# Designing a minibinder for a Leviviricetes coat protein

The target is a coat protein from Leviviricetes.

Target sequence: MALSDNISLNDAAAASQTFNLVSSSGNQRDRFDIASTLAAPRTFIIRHEQIGKGAQRADRHNLLFKKIADDANLVPQTCQVSVVITVPRDVAVAAEVDDLIAFTKNFLANSTYVTQLLRGES

Starting binder: NNYTRAEIKQLIRAYAKRSGSPDVIEIIASEEMADAFAQLLQFLVENGLVKGASDRHIRRFLRMEVDQQVDEPDPVKDALAEVLFEVLMRLVQ

Backbone model:
């Protein structure tokens, strides 16, 4: 089973945006927000890789959201948000990743925390 | 619209050979890579994303996609992006 070719996600205004599958290669799928343009594209990439050796083997999952747009001086500016999830092959330790994902979700869902984060607070 | 995925792959390989870049030719010799880039170009044509877009924005997007798919030095990525641009322009003429 694979993720759907087209993935819909709500933006910050709770409007649904659909990222259509653009291309697939090996363990990577690149998607494009069909409501965006090539002048100001919004993309979503999911990539999987195996890392490490022997007992240190792990799976790495990369999510990358990116937006490029020209500023008022026609200089391209890039926004991006990425999530990197590393899961060891050991089944018992791999289960710990669920809490880490939940913490990430809950932190980002708190608009006050996000505002503080983007202001440079730690 | 009038080109199949297989025809687009053939065009990519032909334009890669015409470029004279051994590195670009080697990248596109991979069936997986050729198919991924053909899929990309087909997507852009079929969804009408090329219409109304400037050459600068098309080239930037293609270069961005190359950067995400290919782990090569910048000159190789630039050459590959130019091959894809030339094929895309052929597809939409």
């Amino acid at each position: 089973m694979a993720l759907s070719d087209n993935i819909s996600l709500n933006d910050a205004a709770a409007a649904s945006q659909t990222f259509n599958l653009v291309s697939s290669s090996g363990n990577q799928r690149d998607r494009f927000d069909i409501a965006s343009t090539l002048a100001a594209p919004r993309t979503f990439i999911i990539r999987h890789e195996q890392i490490g050796k022997g007992a240190q083997r792990a799976d790495r999952h990369n999510l990358l959201f990116k937006k490029i747009a020209d500023d008022a001086n026609l200089v391209p500016q890039t926004c991006q948000v990425s999530v990197v999830i590393t899961v060891p092959r050991d089944v018992a330790v791999a289960a710990e990743v669920d809490d880490l994902i939940a913490f990430t979700k809950n932190f980002l869902a708190n608009s006050t925390y996000v505002t503080q984060l983007l202001r440079g607070e730690s | 619209n009038n080109y199949t995925r297989a025809e687009i792959k053939q065009l990519i390989r032909a334009y890669a050979k015409r470029s004279g870049s051994p590195d670009v030719i080697e990248i596109i010799a991979s069936e997986e890579m050729a198919d991924a880039f053909a899929q990309l170009l087909q997507f852009l044509v079929e969804n009408g994303l090329v219409k109304g877009a400037s050459d600068r924005h098309i080239r930037r997007f293609l270069r961005m996609e190359v950067d995400q798919q290919v782990d090569e030095p910048d000159p190789v990525k630039d050459a590959l992006a130019e091959v894809l641009f030339e094929v895309l322009m052929r597809l939409v003429q």

All structures and outcomes here are computed predictions, untested by experiment.

## I28V+S30D+E32D+Q69E

Binder I28 and S30 make no stable target contact, E32 touches target S25 and G26, and Q69 hydrogen-bonds to target S23, S25 and D30. Do these substitutions sacrifice binding strength?

No, predicted strength is roughly preserved, and the starting design remains the baseline. D32 keeps the glutamate's contacts. E69 trades its hydrogen bonds for a salt bridge to target R47, which may compensate.

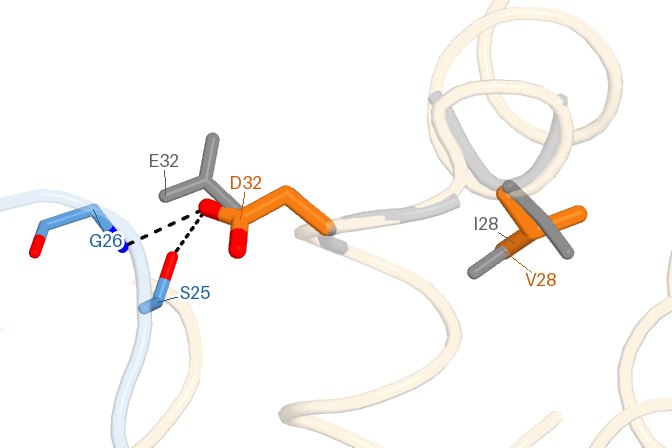
Binder E32D and I28V with target S25 and G26; old side chains are gray, new ones orange and target residues blue. These views use one predicted model apiece and draw its polar contacts as dashes; a bond that most other predictions lack is treated as absent in the text.

## E32D+A53V+Q69R

Binder E32 and Q69 flank target S25, while A53 rests against target L38. Does this mutant become less sticky?

No, it is predicted to be about equally sticky, and the baseline stays. R69 forms a salt bridge with target D30, but V53 only grazes target L38 and A39, so a gain and a loss may cancel.

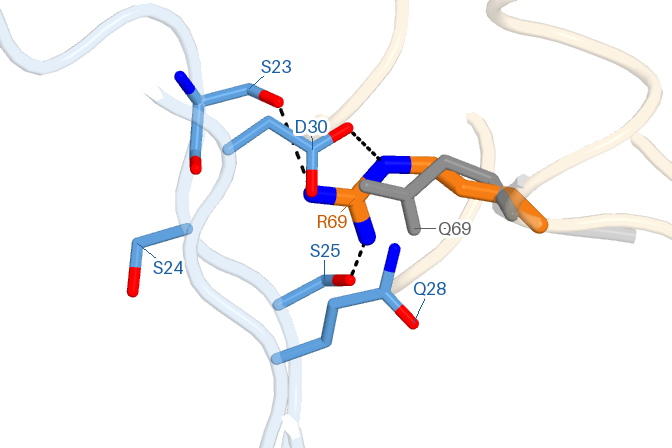
Q69R with target S23, S24, S25, Q28 and D30.

## L49K+Q69R+P75S

Binder L49 lies against target F32 and L38, Q69 bonds to target S23, S25 and D30, and P75 has no steady contact. What happens to complex formation?

It is predicted to be favoured, and this mutant becomes the baseline. K49 keeps the hydrophobic contacts and adds hydrogen bonds to the backbone of target I34 and S36, while R69 pairs with target D30. Both plausibly help, though neither is tested alone.

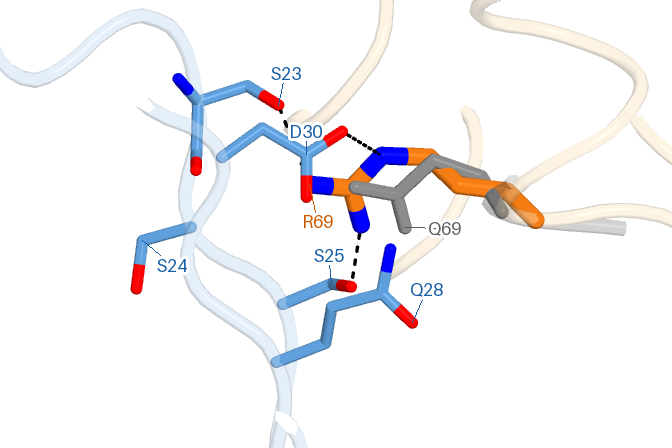
Q69R beside target S23, S24, S25, Q28 and D30.

## Q39Y+R60K

Binder Q39 hydrogen-bonds to the backbone of target S24. R60 bonds to the backbone of target A39 and forms a salt bridge with target D70. Is this pair an upgrade?

No, it is a large predicted downgrade. Y39 lies against target L21 and V22, and K60 against target I68 and P76, but those polar links vanish. Lysine keeps the charge yet probably lacks the reach and branched tip to bridge both partners.

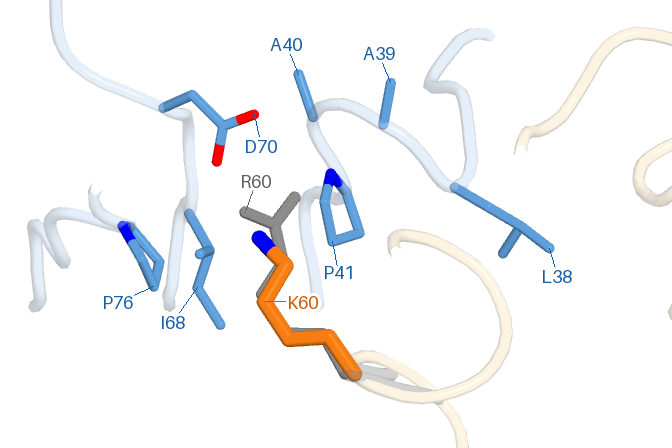
R60K with target A39, I68, D70 and P76.

## Q39Y+Q68A

Binder Q39 holds the backbone of target S24, and Q68 touches target Q28 and I45. Would this mutant bind less well than the baseline?

Yes, it is predicted to bind less well. A68 keeps the backbone bond to target Q28 but no longer reaches I45. Y39 again loses the bond to target S24, a plausible cost shared with the previous mutant.

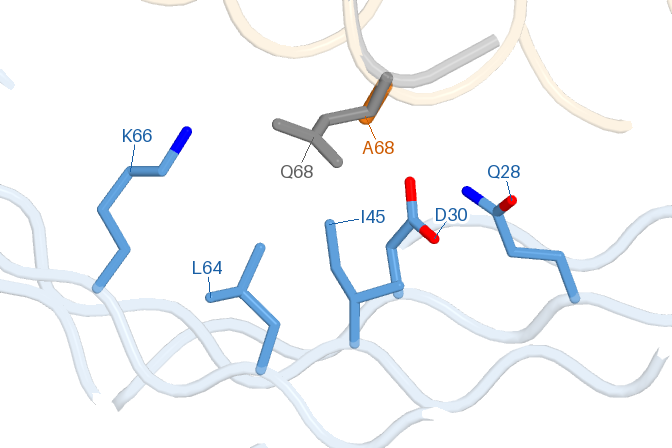
Q68A with target Q28, D30 and I45.

## R56K+R60M+F61L

Binder R56 and R60 both pair with target D70, and F61 nestles among target F32, L38 and P41. Is binding strength sacrificed?

Yes, predicted strength falls sharply, and no reliable bound arrangement emerges. Methionine cannot form a salt bridge and leucine is smaller than phenylalanine, so neighbouring anchors may weaken together.

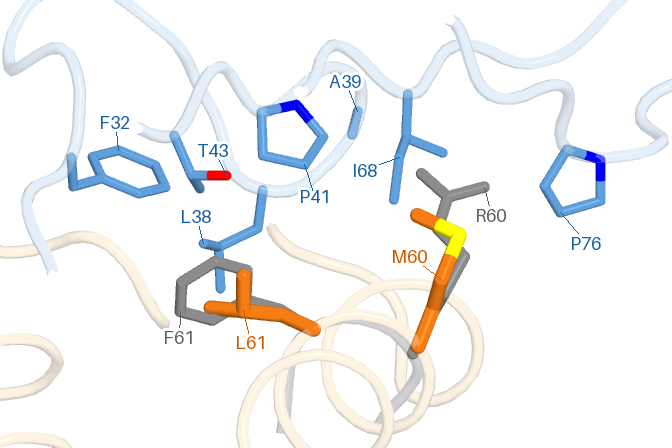
R60M and F61L with target F32, L38, P41 and I68.

## L40R+L44F+R60Y

Binder L40 touches target V22, L44 touches target L38, and R60 links target A39 and D70. Does the binder become less sticky?

Yes, it is predicted to be less sticky. R40 gains a salt bridge to target D30, F44 reaches target F32, and Y60 hydrogen-bonds to target T78. These additions apparently fail to make up for the lost R60 links.

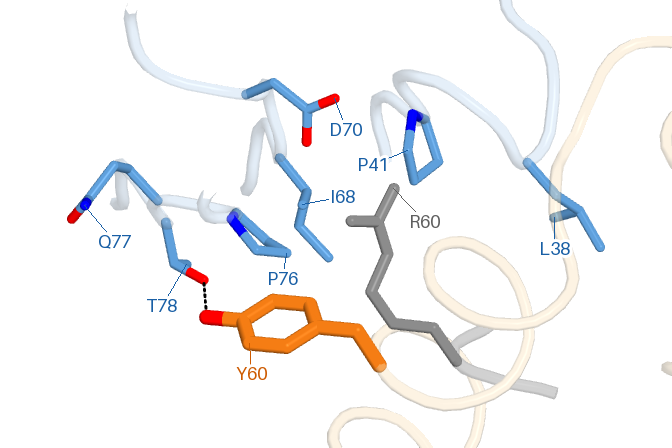
R60Y with target I68, D70, P76 and T78.

## E32R+L44I+R60S+F61G

Binder E32 meets target S25 and G26, L44 and F61 share target L38, and R60 pairs with target D70. How does complex formation respond?

It is predicted to be strongly disfavoured, and the binder's placement is uncertain. Serine and glycine remove most of the bulk at 60 and 61, probably leaving a gap in the interface.

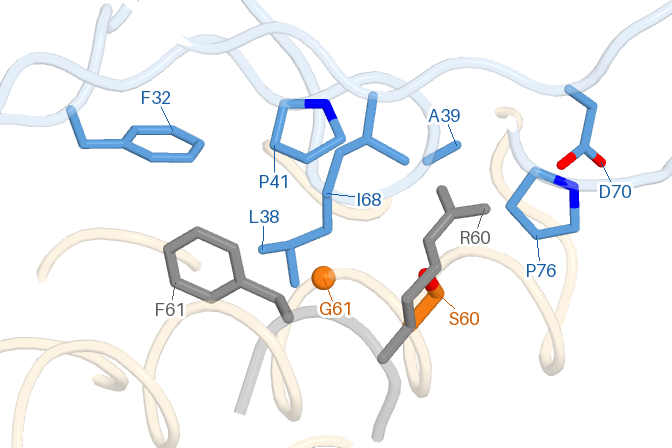
R60S and F61G with target F32, L38, P41 and D70.

## K49W+F61Q+E65N

Binder K49 bonds to the backbone of target I34 and S36, F61 covers target F32, L38 and P41, and E65 sits near the like-charged target D30. Is this an upgrade?

No, the prediction is a steep downgrade, with no dependable model of the complex. Any relief of repulsion at 65 may be outweighed by polar glutamine on a hydrophobic patch, or by bulky tryptophan at 49.

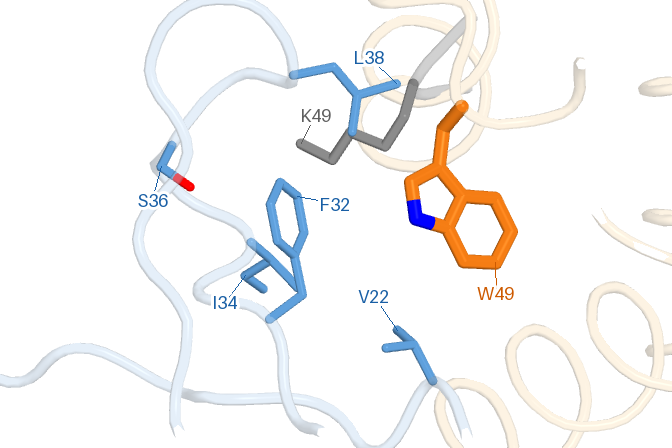
K49W with target F32, I34, S36 and L38.

## E32H+Q39R

Binder E32 and Q39 hydrogen-bond to the backbone of target G26 and S24, respectively. Would this mutant bind less well than the baseline?

Yes, far less well in the prediction. H32 still touches target S25, but R39 only brushes target V22 and S24. Both backbone bonds disappear, suggesting that this stretch needs precisely placed polar groups.

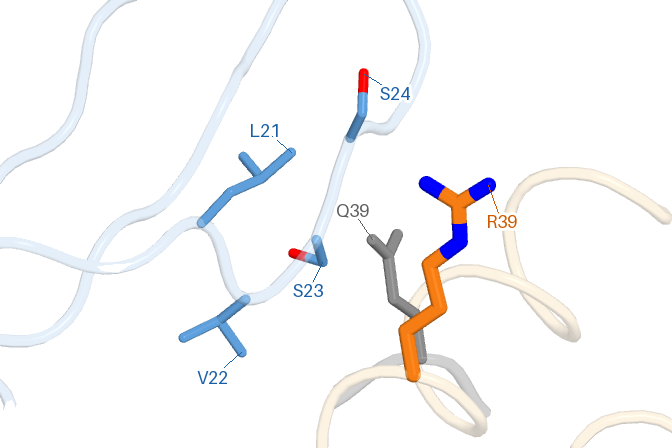
Q39R with target L21, V22, S23 and S24.

## L40R+L44M+K49D+Q68M

Binder L40 contacts target V22, L44 contacts target L38, K49 bonds to target I34 and S36, and Q68 meets target Q28 and I45. Do these substitutions cost binding strength?

Yes, the predicted cost is large, and no trustworthy binding position is found. Aspartate is poorly suited to the backbone carbonyls that lysine presumably binds, but any of the substitutions could contribute.

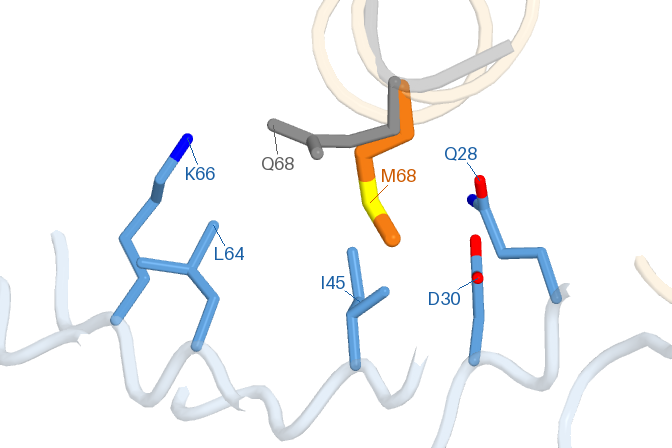
Q68M laid onto the earlier design's pose, with target Q28, D30 and I45.

## L40I+R56H+H57P+R69M

Binder L40 touches target V22, R56 and H57 engage target D70, and R69 binds target S23, S25 and D30. Is the mutant less sticky?

Yes, its predicted stickiness drops. I40 keeps its contact, but H56 and P57 release target D70, and M69 only skims the arginine's partners. Lost polar bonds are a likely cause, and proline may also strain the binder's fourth helix.

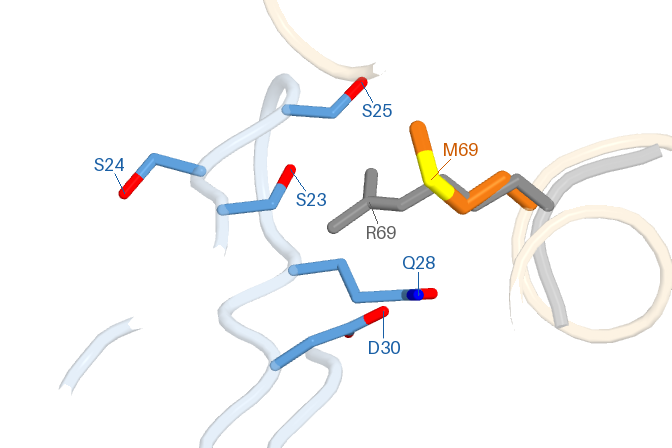
R69M with target S23, S25, Q28 and D30.

## L40M+K49A

Binder L40 rests on target V22, while K49 spans target F32, I34, S36 and L38. What is the effect on complex formation?

It is predicted to be about unaffected, and the baseline stays. A49 retains only target L38, while M40 gains a backbone-to-backbone hydrogen bond with target V22. Either that compensates, or the lysine matters less than its contacts suggest.

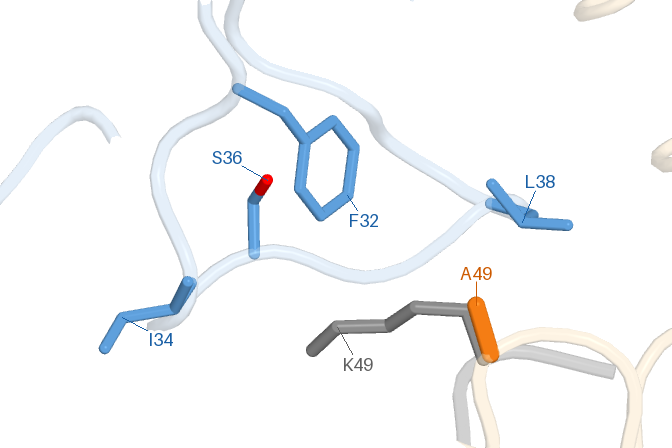
K49A with target F32, I34, S36 and L38.

## T4S+R69K

Binder T4 has no stable target contact, and R69 binds target S23, S25 and D30. Is this pair an upgrade?

Yes, it is a predicted upgrade and becomes the baseline. K69 keeps the salt bridge to target D30 and a hydrogen bond to S23, and binder A36 now touches target S25. With a sparser network at 69, the contacts do not clearly explain the gain.

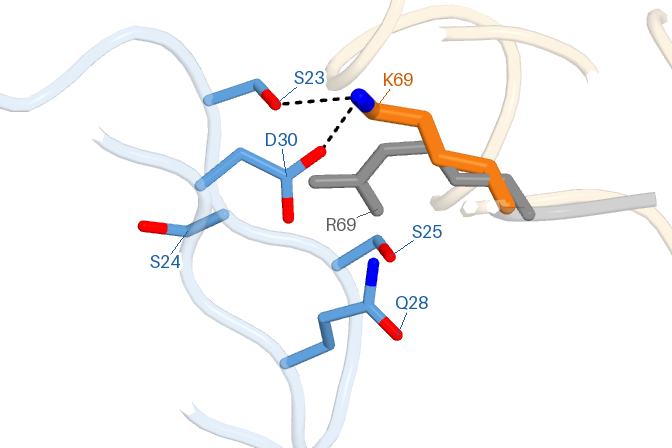
R69K with target S23, S25, Q28 and D30.

## Q39H+R56E

Binder Q39 bonds to the backbone of target S24, and R56 pairs with target D70. Would this mutant bind less well than the baseline?

Yes, it is predicted to bind much less well. H39 bonds to the backbone of target L21 instead, and E56 makes no lasting contact. The displaced bond may hurt, as may an acid near target D70.

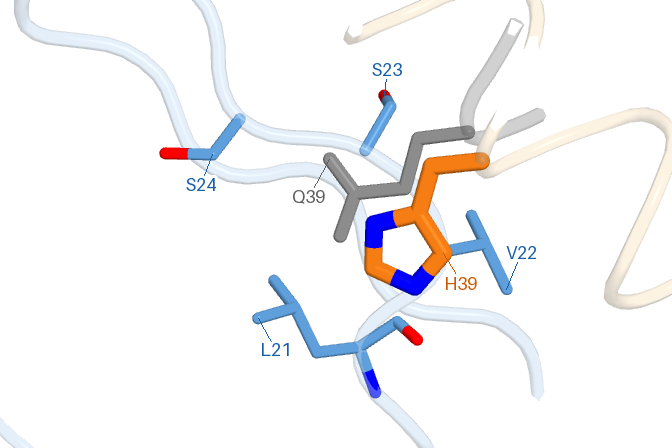
Q39H with target L21, V22, S23 and S24.

## E32H+R56Y+F61G

Binder E32 bonds to target G26, R56 pairs with target D70, and F61 covers target F32, L38 and P41. Is strength sacrificed?

Yes, predicted strength drops greatly. All the new residues make only glancing contact, and binder H57 loses its bond to target D70. Removing the ring at 61 probably unsettles the surrounding interface.

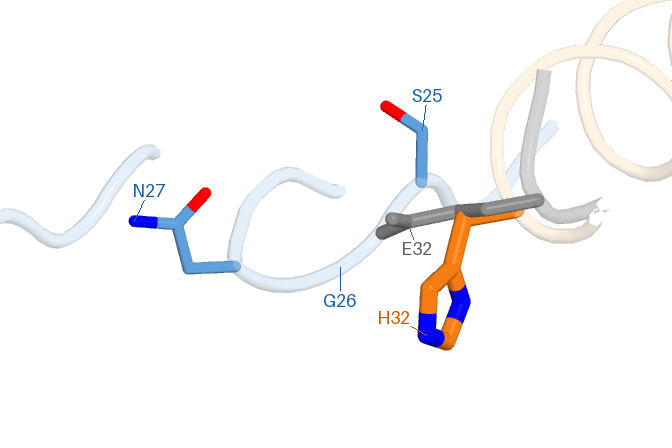
E32H with target S25, G26 and N27.

## A53V+R56M+E65M+K69R

Binder A53 touches target L38, R56 pairs with target D70, E65 lies near target D30, and K69 binds target S23 and D30. Does the binder become less sticky?

No, it is predicted to become stickier, and this mutant is the new baseline. M65 rests against target D30, R69 adds bonds to target S25 and Q28, and V53 keeps target L38. Removing the repulsion at 65 plausibly helps, though it is not isolated. M56 makes no steady contact, so the salt bridge at 56 is dispensable here.

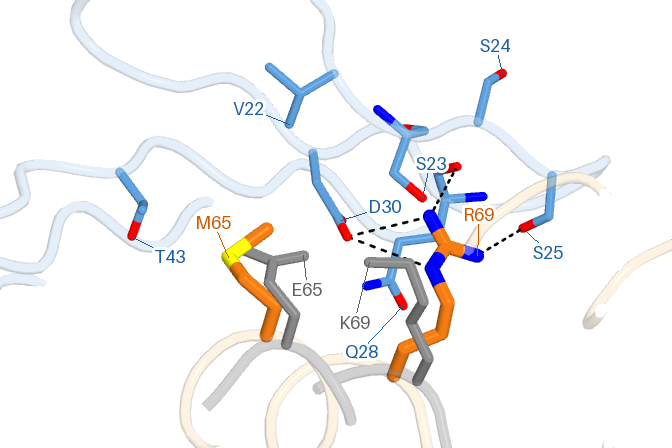
K69R and E65M with target S23, S25, Q28 and D30.

## L40F+H57N+Q68Y

Binder L40 contacts target V22, H57 hydrogen-bonds to target D70, and Q68 meets target Q28 and I45. How does complex formation fare?

It is predicted to be strongly disfavoured. F40 keeps its contacts and Y68 adds target T43 and K66, but N57 loses target D70. That bond may outweigh the extra contacts, or the larger rings may fit poorly.

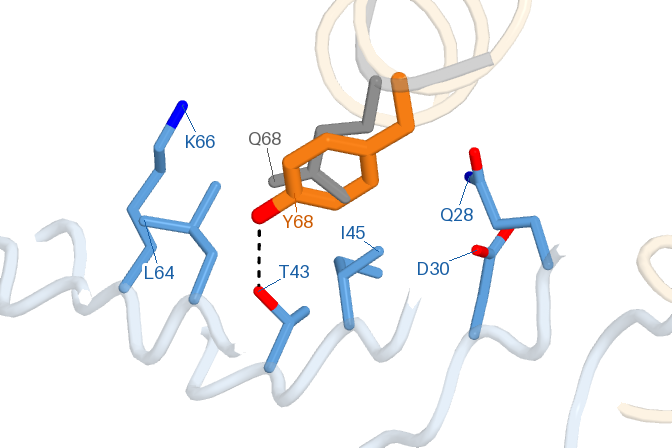
Q68Y with target Q28, T43, I45 and K66.

## H57T+M65N

Binder H57 touches target A39 and bonds to target D70, while M65 lies against target D30. Is this an upgrade?

No, it is a large predicted downgrade. T57 touches target L38 and A39 but misses D70, and N65 has no stable contact. Every replacement of H57 loses that bond and fares worse, which suggests it matters, although other substitutions always accompany it.

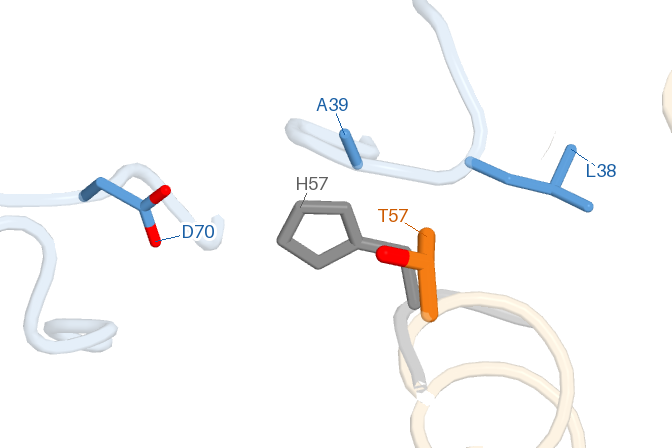
H57T with target L38, A39 and D70.

## What this target wants from a binder

The best design carries T4S+L49K+A53V+R56M+E65M+Q69R+P75S relative to the start. It is predicted to bind far better, with a confidently modelled interface.

Final binder: NNYSRAEIKQLIRAYAKRSGSPDVIEIIASEEMADAFAQLLQFLVENGKVKGVSDMHIRRFLRMMVDQRVDEPDSVKDALAEVLFEVLMRLVQ

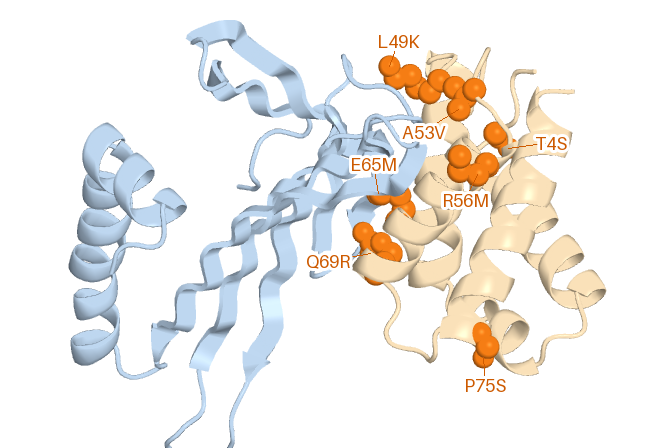
The final complex, with the target pale blue, the binder pale orange and side chains that differ from the start as orange spheres.

The binder's third and fourth helices carry most of the interface. Because substitutions come in groups, the preferences at single positions are inferences.

The predictions favour hydrophobic cover for the patch around target F32 and L38, supplied by binder F43, L44 and especially the aromatic F61. Lysine at binder 49 adds backbone hydrogen bonds at its edge, although alanine is tolerated alongside L40M.

Along target V22 to G26, they favour glutamine at binder 39, an acid at 32, and leucine or methionine at 40. At target D70, they favour binder H57 and R60, while 56 can do without its charge. Near target D30, they favour arginine or lysine at binder 69 and uncharged methionine at 65, with Q68 reaching target I45.

The predictions argue against shrinking binder F61, placing tryptophan or aspartate at 49, and trading the hydrogen bonds of Q39, H57 or R60 for additional surface contact.